Client: Which surface of the bacterial UPF0310 protein ZPR_1565 does this minibinder cover?

Target: MKERGVQYWIIVASKDHVENGVGQGIAQACHGKVTPLKRMKKGDLVIYYSSKQTFGKPEKCQEFTALGKVSDDEIYQQQVSEDFCPSRRNIEFLQCKDTSILPLIDDLQFIQNKKRWGYPFRFGMLEINKHDFDLISSQMLQ

Starting binder: MRKLTLEEKEIRSDAKRFIKIAKGLKNGTKHERKYGISGLLDNLDDIPEEHKKVFKEIYEYYINN

A model of the two together, with the target as the first chain:
Amino acid sequence: MKERGVQYWIIVASKDHVENGVGQGIAQACHGKVTPLKRMKKGDLVIYYSSKQTFGKPEKCQEFTALGKVSDDEIYQQQVSEDFCPSRRNIEFLQCKDTSILPLIDDLQFIQNKKRWGYPFRFGMLEINKHDFDLISSQMLQ
Amino acid sequence: MRKLTLEEKEIRSDAKRFIKIAKGLKNGTKHERKYGISGLLDNLDDIPEEHKKVFKEIYEYYINN
């Protein structure tokens, strides 16, 4: 069986939701959907992008707010409330600092149209190449 | 609805995919129905405002009809 190379992911979530996930060592995407999580494998690397500070509120963030590694291949459901039982994965989060996207826009290859730099994020998750991952993560790990 | 440029016609094509996702959330779990649409719309925060208007106009038309 040929070994799959490490893949690099951006997941979109408000900063408050990212902080909650970091505190628990978990990822979820698209409000608990399983399908985005199935795209990842153990050893893949994940960056969170947050357009806003708080879910449902207007304050901008526009930062990369978490960085981690998918720690295993388990996808599980966890009851959070009577009405919410999201699918989740375990993430080993690294200590990092929030990093604005704005100075990086011109250098990020996944942003193919600078006038529409927000479009890659519109569906909540995207795969990026190693160049872009390294560019972002090197700023976050300073 | 105002006349659209070629770029805005590309936005409409994306909006069809966006609406397909939104319809899935509308028919989903109780949490998805309550919060999923707001989360989907939040993913548009950083696109140009004129483009957000096109997405929202198309979304409102198809969800309400």
């Amino acid at each position: 069986m040929k070994e799959r190379g490490v893949q690099y992911w951006i997941i979109v979530a408000s900063k408050d939701h990212v902080e909650n996930g970091v505190g628990q060592g978990i990822a979820q995407a698209c409000h608990g959907k399983v399908t985005p999580l199935k795209r990842m494998k153990k050893g893949d690397l994940v960056i969170y992008y947050s357009s806003k500070q708080t879910f449902g509120k207007p304050e901008k963030c526009q930062e990369f707010t978490a960085l981690g590694k998918v720690s295993d291949d388990e996808i599980y459901q966890q009851q959070v409330s009577e009405d919410f039982c999201p699918s989740r994965r375990n993430i080993e989060f690294l200590q990092c600092k929030d990093t604005s996207i704005l100075p990086l826009i011109d250098d990020l290859q996944f942003i193919q149209n600078k006038k529409r730099w927000g479009y890659p994020f519109r569906f909540g998750m995207l795969e990026i190449n190693k160049h872009d991952f390294d560019l972002i993560s090197s700023q976050m790990l300073q | 609805m105002r006349k659209l440029t070629l770029e805005e016609k590309e936005i409409r094509s994306d909006a069809k995919r966006f609406i397909k996702i939104a319809k899935g959330l509308k028919n989903g779990t109780k949490h998805e129905r309550k919060y999923g649409i707001s989360g989907l719309l939040d993913n548009l925060d950083d696109i140009p405002e004129e483009h957000k208007k096109v997405f929202k106009e198309i979304y409102e038309y198809y969800i309400n009809n």

Consultant: The binder's three helices and a loop cover the target's aromatic Tyr119, Phe123 and Phe55 and its positively charged Arg116, Arg122 and Lys52. All structures and binding effects here are computed, not measured.

Client: The first step changes the binder's His51→Gln, in helix 3. What happens?

Consultant: Predicted affinity rises, making this the running best. Glutamine keeps histidine's contact with target Arg116 but leaves target Tyr119, which now packs against binder Ile11 and hydrogen-bonds to binder Asp14. Removing the ring may let helix 1 settle there.

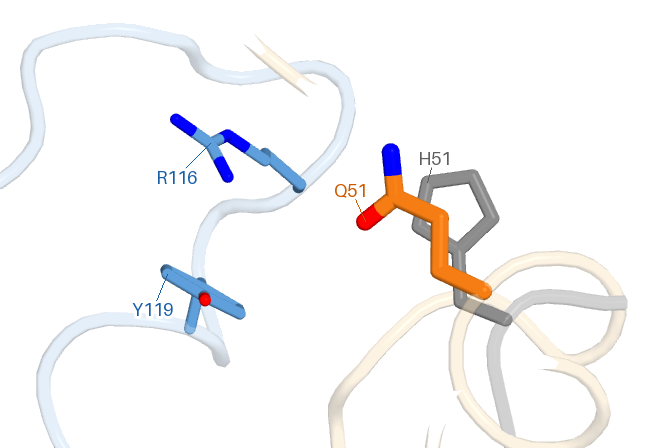
His51→Gln beside target Arg116 and Tyr119, with the old side chain gray, the new orange and the target's residues blue. In every panel, a dashed line is a polar contact in that particular model; the discussion ignores those that don't recur across predictions.

Client: And Gly36→Gln, in helix 2?

Consultant: The design is less likely to bind, by the model. Glycine has no steady contact, whereas glutamine hydrogen-bonds to the backbone of target His31. However, binder Glu32 loses its salt bridge to target Lys33, among other losses that may outweigh the gain. Glycine stays.

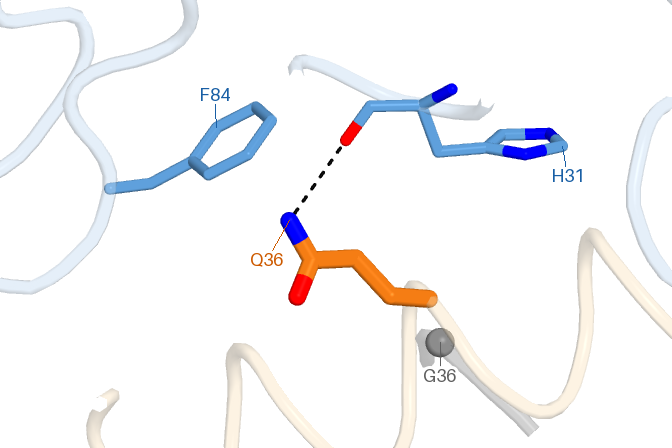
Gly36→Gln with target His31 and Phe84.

Client: What about Asp45→Ser, also in helix 2?

Consultant: Predicted affinity holds about level, and the running best stands. Serine still touches target Lys52 but gives up the salt bridge to it and the hydrogen bond to target Ser51. Binder Asp46 takes over bonding to Ser51, perhaps compensating.

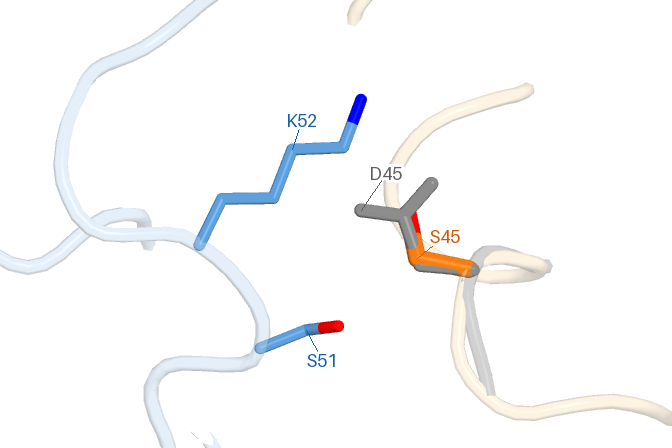
Asp45→Ser with target Ser51 and Lys52.

Client: Suppose we combine Glu7→Asp/Asp45→Gln/Asp46→Glu?

Consultant: Predicted affinity falls sharply, and no reliable bound arrangement emerges. In the running best, helix 1's Glu7 pairs with target Arg116, Asp45 with target Lys52, and the loop's Asp46 hydrogen-bonds to target Tyr49 and Gln62. Altered reach or charge could disrupt any of these.

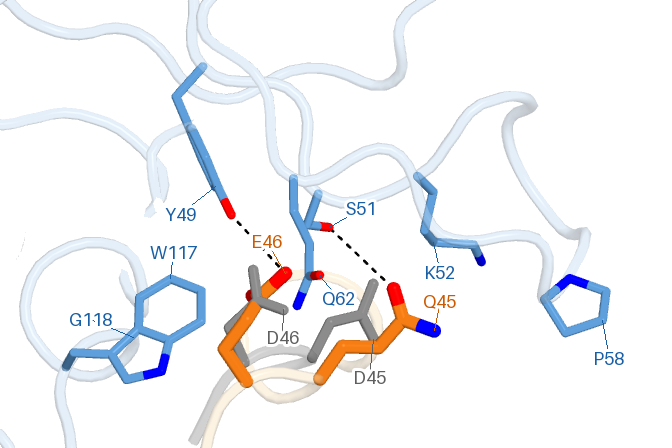
Asp46→Glu and Asp45→Gln near target Tyr49, Ser51, Lys52 and Gln62.

Client: How does Gly24→Ala fare, in helix 1?

Consultant: By the model, it is far less likely to bind. Neither residue steadily touches the target, yet the binder shifts, and its Ile11 and Asp14 lose their hold on target Tyr119. The added methyl might disturb the binder's own packing.

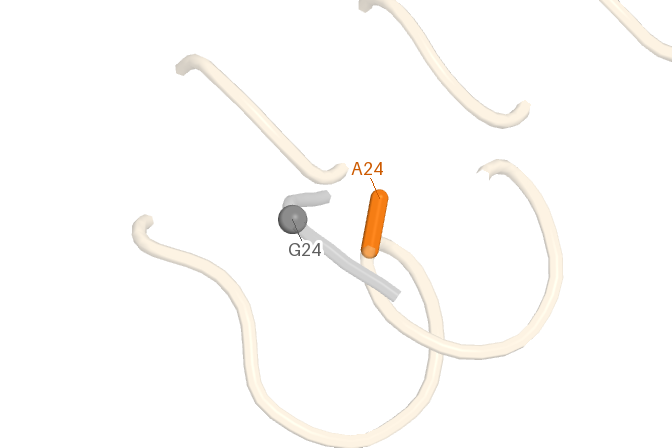
Gly24→Ala, with the old binder overlaid on the new pose.

Client: And Phe18→Asn, in the same helix?

Consultant: Predicted affinity falls steeply, with no dependable placement on the target. Phenylalanine only grazes target Arg122 and Phe123, so its nonpolar character may matter for supporting the helix, a role polar asparagine would fill poorly.

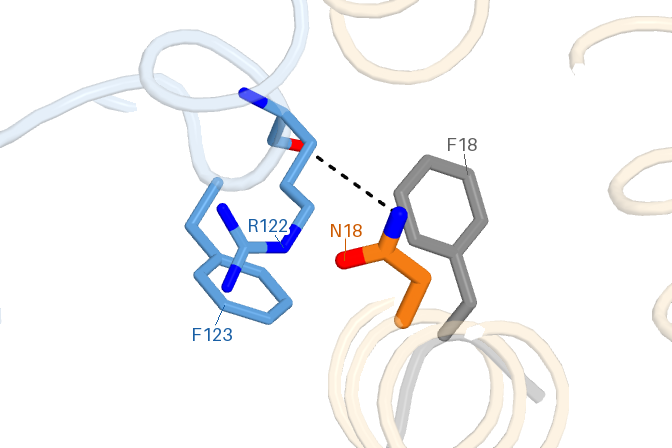
Phe18→Asn beside target Arg122 and Phe123.

Client: What comes of Glu7→Asp/His31→Tyr/Asn43→Ile?

Consultant: A large fall in predicted affinity. The shorter Asp7 trades the salt bridge with target Arg116 for a hydrogen bond to target Asn113. In helix 2, Tyr31 adds target Phe55 to its contact with target Phe84, while Ile43 still meets target Arg122. The binder shifts, and no single change can be blamed.

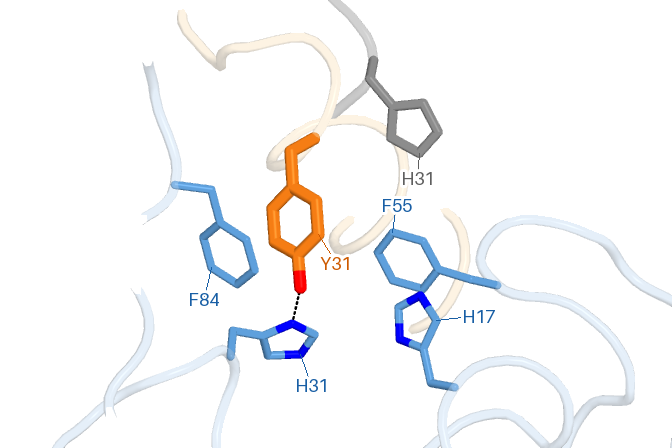
His31→Tyr near target His17, His31, Phe55 and Phe84, with the old binder overlaid on the new pose.

Client: What does Pro48→Arg do in the loop?

Consultant: It leaves the design much less likely to bind, by the model, and its position uncertain. Proline rests against target Arg116. Arginine plausibly loosens the loop and brings like charges together.

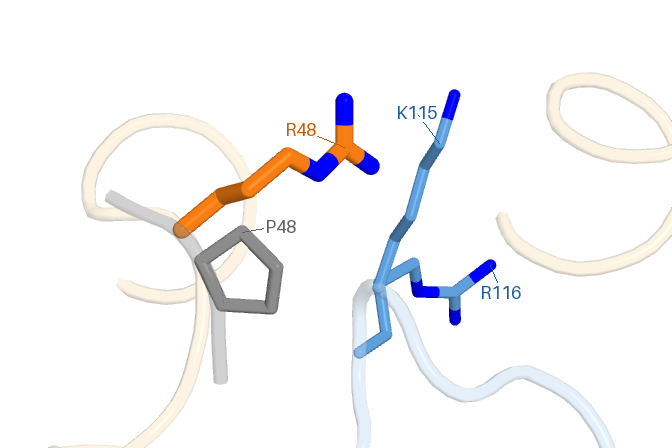
Pro48→Arg near target Lys115 and Arg116.

Client: And Phe18→Arg?

Consultant: Predicted affinity falls heavily, without a trustworthy complex. A charge replaces the ring that brushes target Arg122 and Phe123. Repulsion could contribute, but neutral asparagine also fares badly, so lost hydrophobicity is the likelier shared cause.

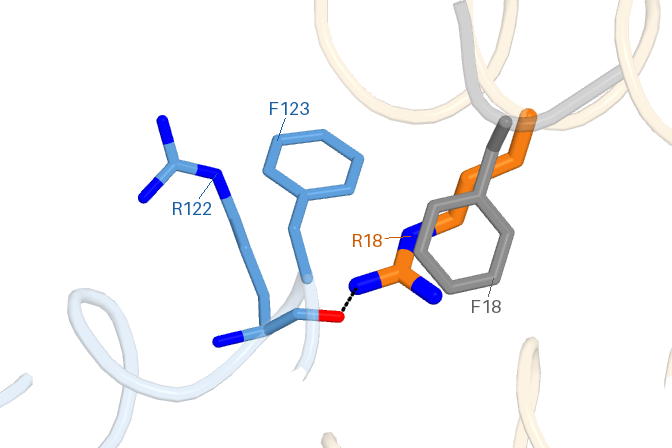
Phe18→Arg beside target Arg122 and Phe123.

Client: How about Ser38→Ile, in helix 2?

Consultant: This is more likely to bind, by the model, and becomes the running best. Serine scarcely reaches target Phe55, while isoleucine packs against it, probably burying more of the ring. Binder Asp42 also gains a hydrogen bond to the backbone of target Gly56, though binder Asp45 leaves target Ser51.

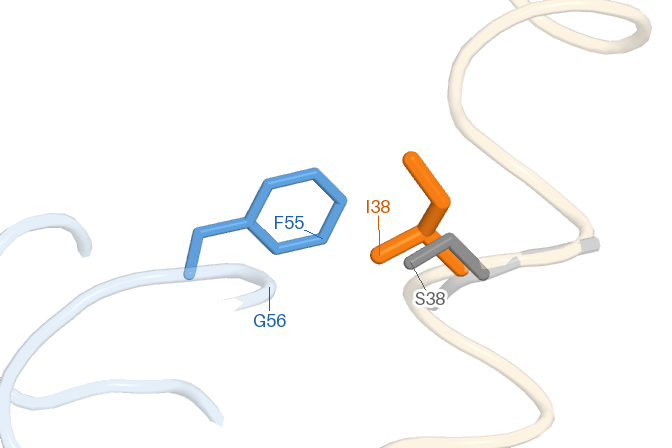
Ser38→Ile with target Phe55 and Gly56.

Client: Then Gly36→Gln/Leu40→Val/Phe55→Met?

Consultant: Predicted affinity falls a long way. Gln36 hydrogen-bonds to the backbone of target Cys30 and His31, but binder Glu32 again loses its salt bridge. Helix 2's Val40 skims target His31, and helix 3's Met55 meets target Tyr119, as their predecessors do. The contacts leave the size of the fall unexplained.

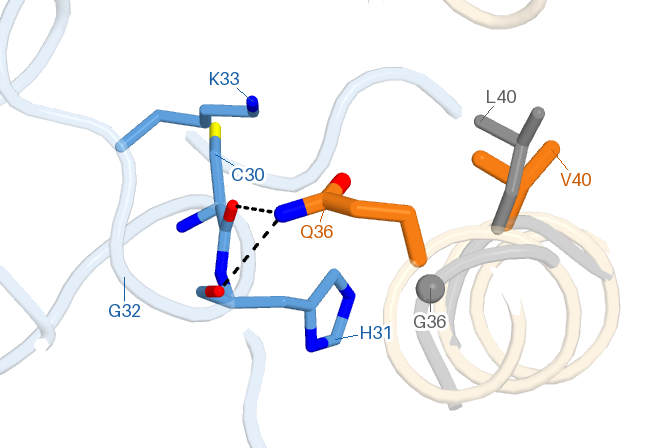
Gly36→Gln and Leu40→Val near target Cys30, His31, Gly32 and Lys33.

Client: What about Ile38→Ser/Asn43→Val/Gln51→His?

Consultant: The model makes binding far less likely and finds no convincing fit. Two changes undo earlier gains, including Ile38's packing on target Phe55. The result is the starting binder plus Val43, which suggests that branched, nonpolar valine is a poor substitute for asparagine against target Arg122.

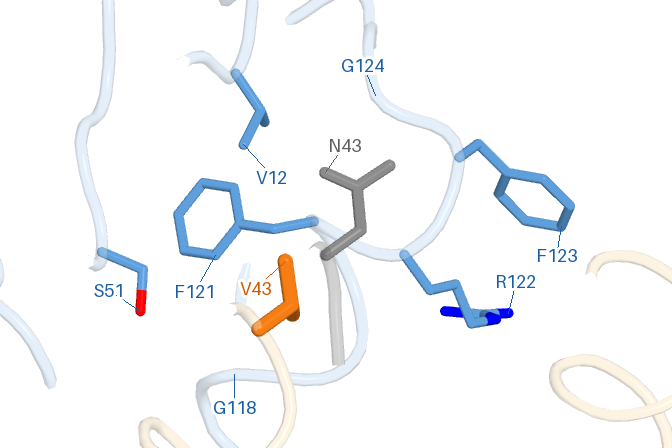
Asn43→Val near target Val12, Phe121, Arg122 and Phe123.

Client: And Arg17→Gln/Phe18→Val/Gly36→Gln?

Consultant: Predicted affinity rises, and all three enter the running best. In helix 1, Gln17 keeps arginine's contact with target Phe123 without its charge, and Val18 packs on that ring where phenylalanine only brushed it. Gln36 bonds to the backbone of target His31. Binder Glu10 gains a salt bridge to target Arg122, while binder Glu7 loses its own to target Arg116. The credit belongs to the combination, especially as Gln36 alone lowers predicted affinity in an earlier design.

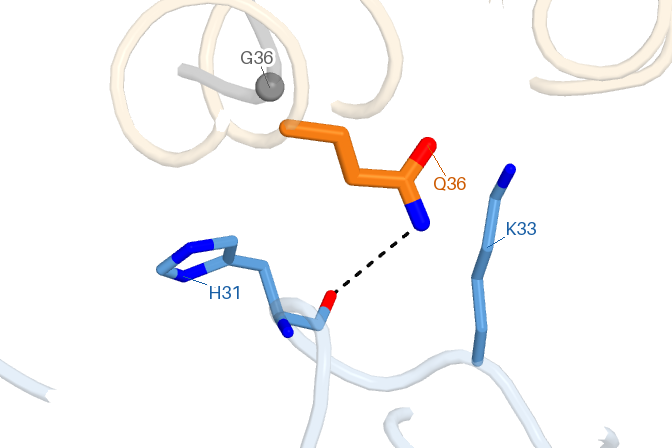
Gly36→Gln with target His31 and Lys33.

Client: What follows from Ile21→Ala, in helix 1?

Consultant: Predicted affinity falls markedly. Isoleucine packs against target Phe123, whereas alanine merely skims target Lys33. Binder Glu10 and Ile11 also leave target Tyr119, suggesting that the larger side chain helps seat the whole helix.

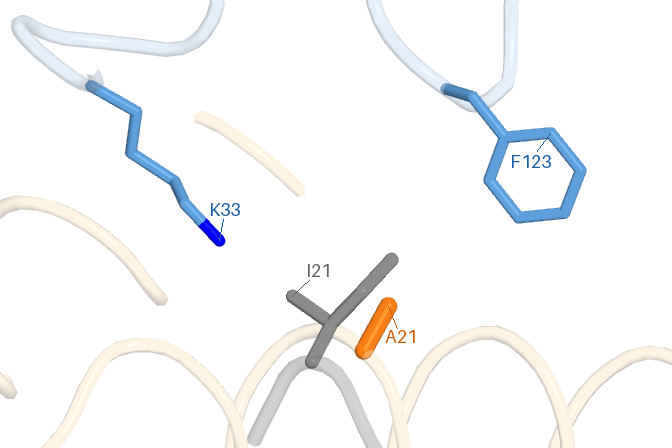
Ile21→Ala with target Lys33 and Phe123.

Client: And Glu10→Tyr, earlier in that helix?

Consultant: Binding becomes much less likely, by the model. Glutamate forms salt bridges with target Arg116 and Arg122 and lies against target Tyr119. Neutral, bulky tyrosine makes only glancing contact with target Asn113 and Arg116, and the binder moves, probably for want of that charged anchor.

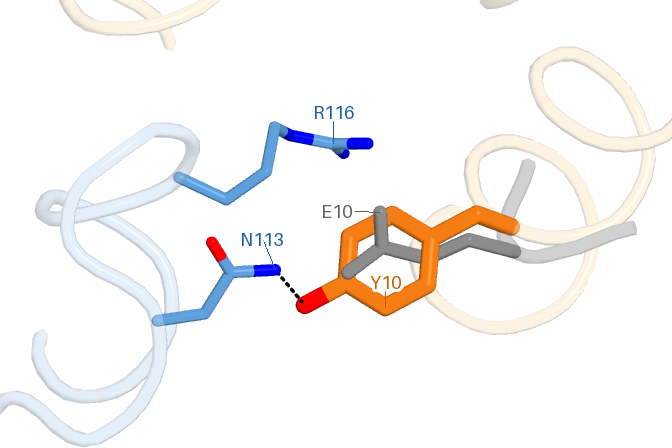
Glu10→Tyr near target Asn113 and Arg116, with the old binder overlaid on the new pose.

Client: What about Gln51→Trp?

Consultant: The fall in predicted affinity is large. Glutamine touches target Arg116, but tryptophan finds no lasting partner. The binder shifts, and its Glu10 and Ile11 lose target Tyr119. Since glutamine also outperforms histidine, rings seem to fit poorly here.

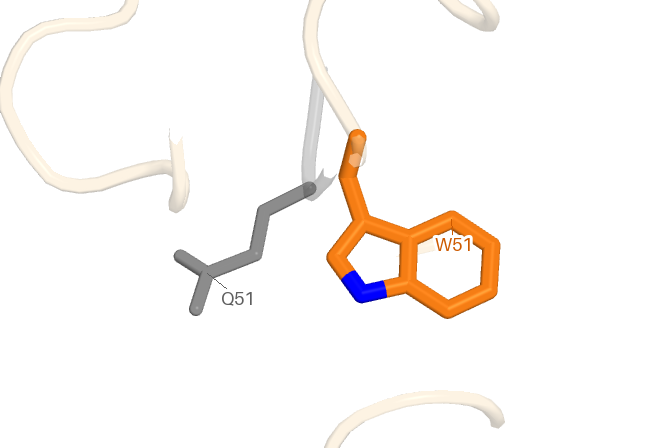
Gln51→Trp, with the old binder overlaid on the new pose.

Client: Which design is best overall?

Consultant: The one carrying Arg17→Gln/Phe18→Val/Gly36→Gln/Ser38→Ile/His51→Gln. Its predicted affinity is far above the starting binder's, and its interface is confidently modelled.

Final binder: MRKLTLEEKEIRSDAKQVIKIAKGLKNGTKHERKYQIIGLLDNLDDIPEEQKKVFKEIYEYYINN

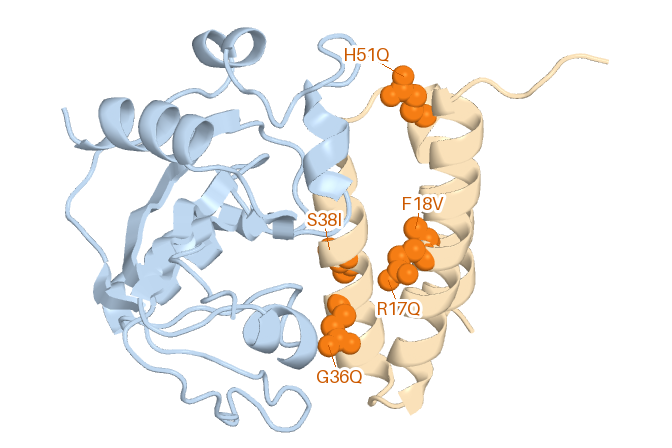
The final complex, with the target pale blue, the binder pale orange and the changed side chains as orange spheres.

Client: So what does this target want from a binder?

Consultant: The predictions favor nonpolar side chains against its aromatic rings: binder Ile11 on Tyr119, Val18 and Ile21 on Phe123, and Ile38 on Phe55. They favor acids facing its positive charges: binder Glu10 between Arg116 and Arg122, Asp14 at Arg122, and Asp42 at Lys52, though binder Asp45's charge appears dispensable. The binder's Asp46 supplies hydrogen bonds to the target's Tyr49, Ser51 and Gln62, and its Gln51 and Pro48 suit the target's Arg116.

On the binder, the predictions argue for keeping Gly24 and avoiding polar residues at 18, alanine at 21, arginine at 48 and rings at 10 or 51. Branched nonpolar residues at 43 are suspect, though seen only in combinations, and Gln36 is favored only alongside Gln17 and Val18.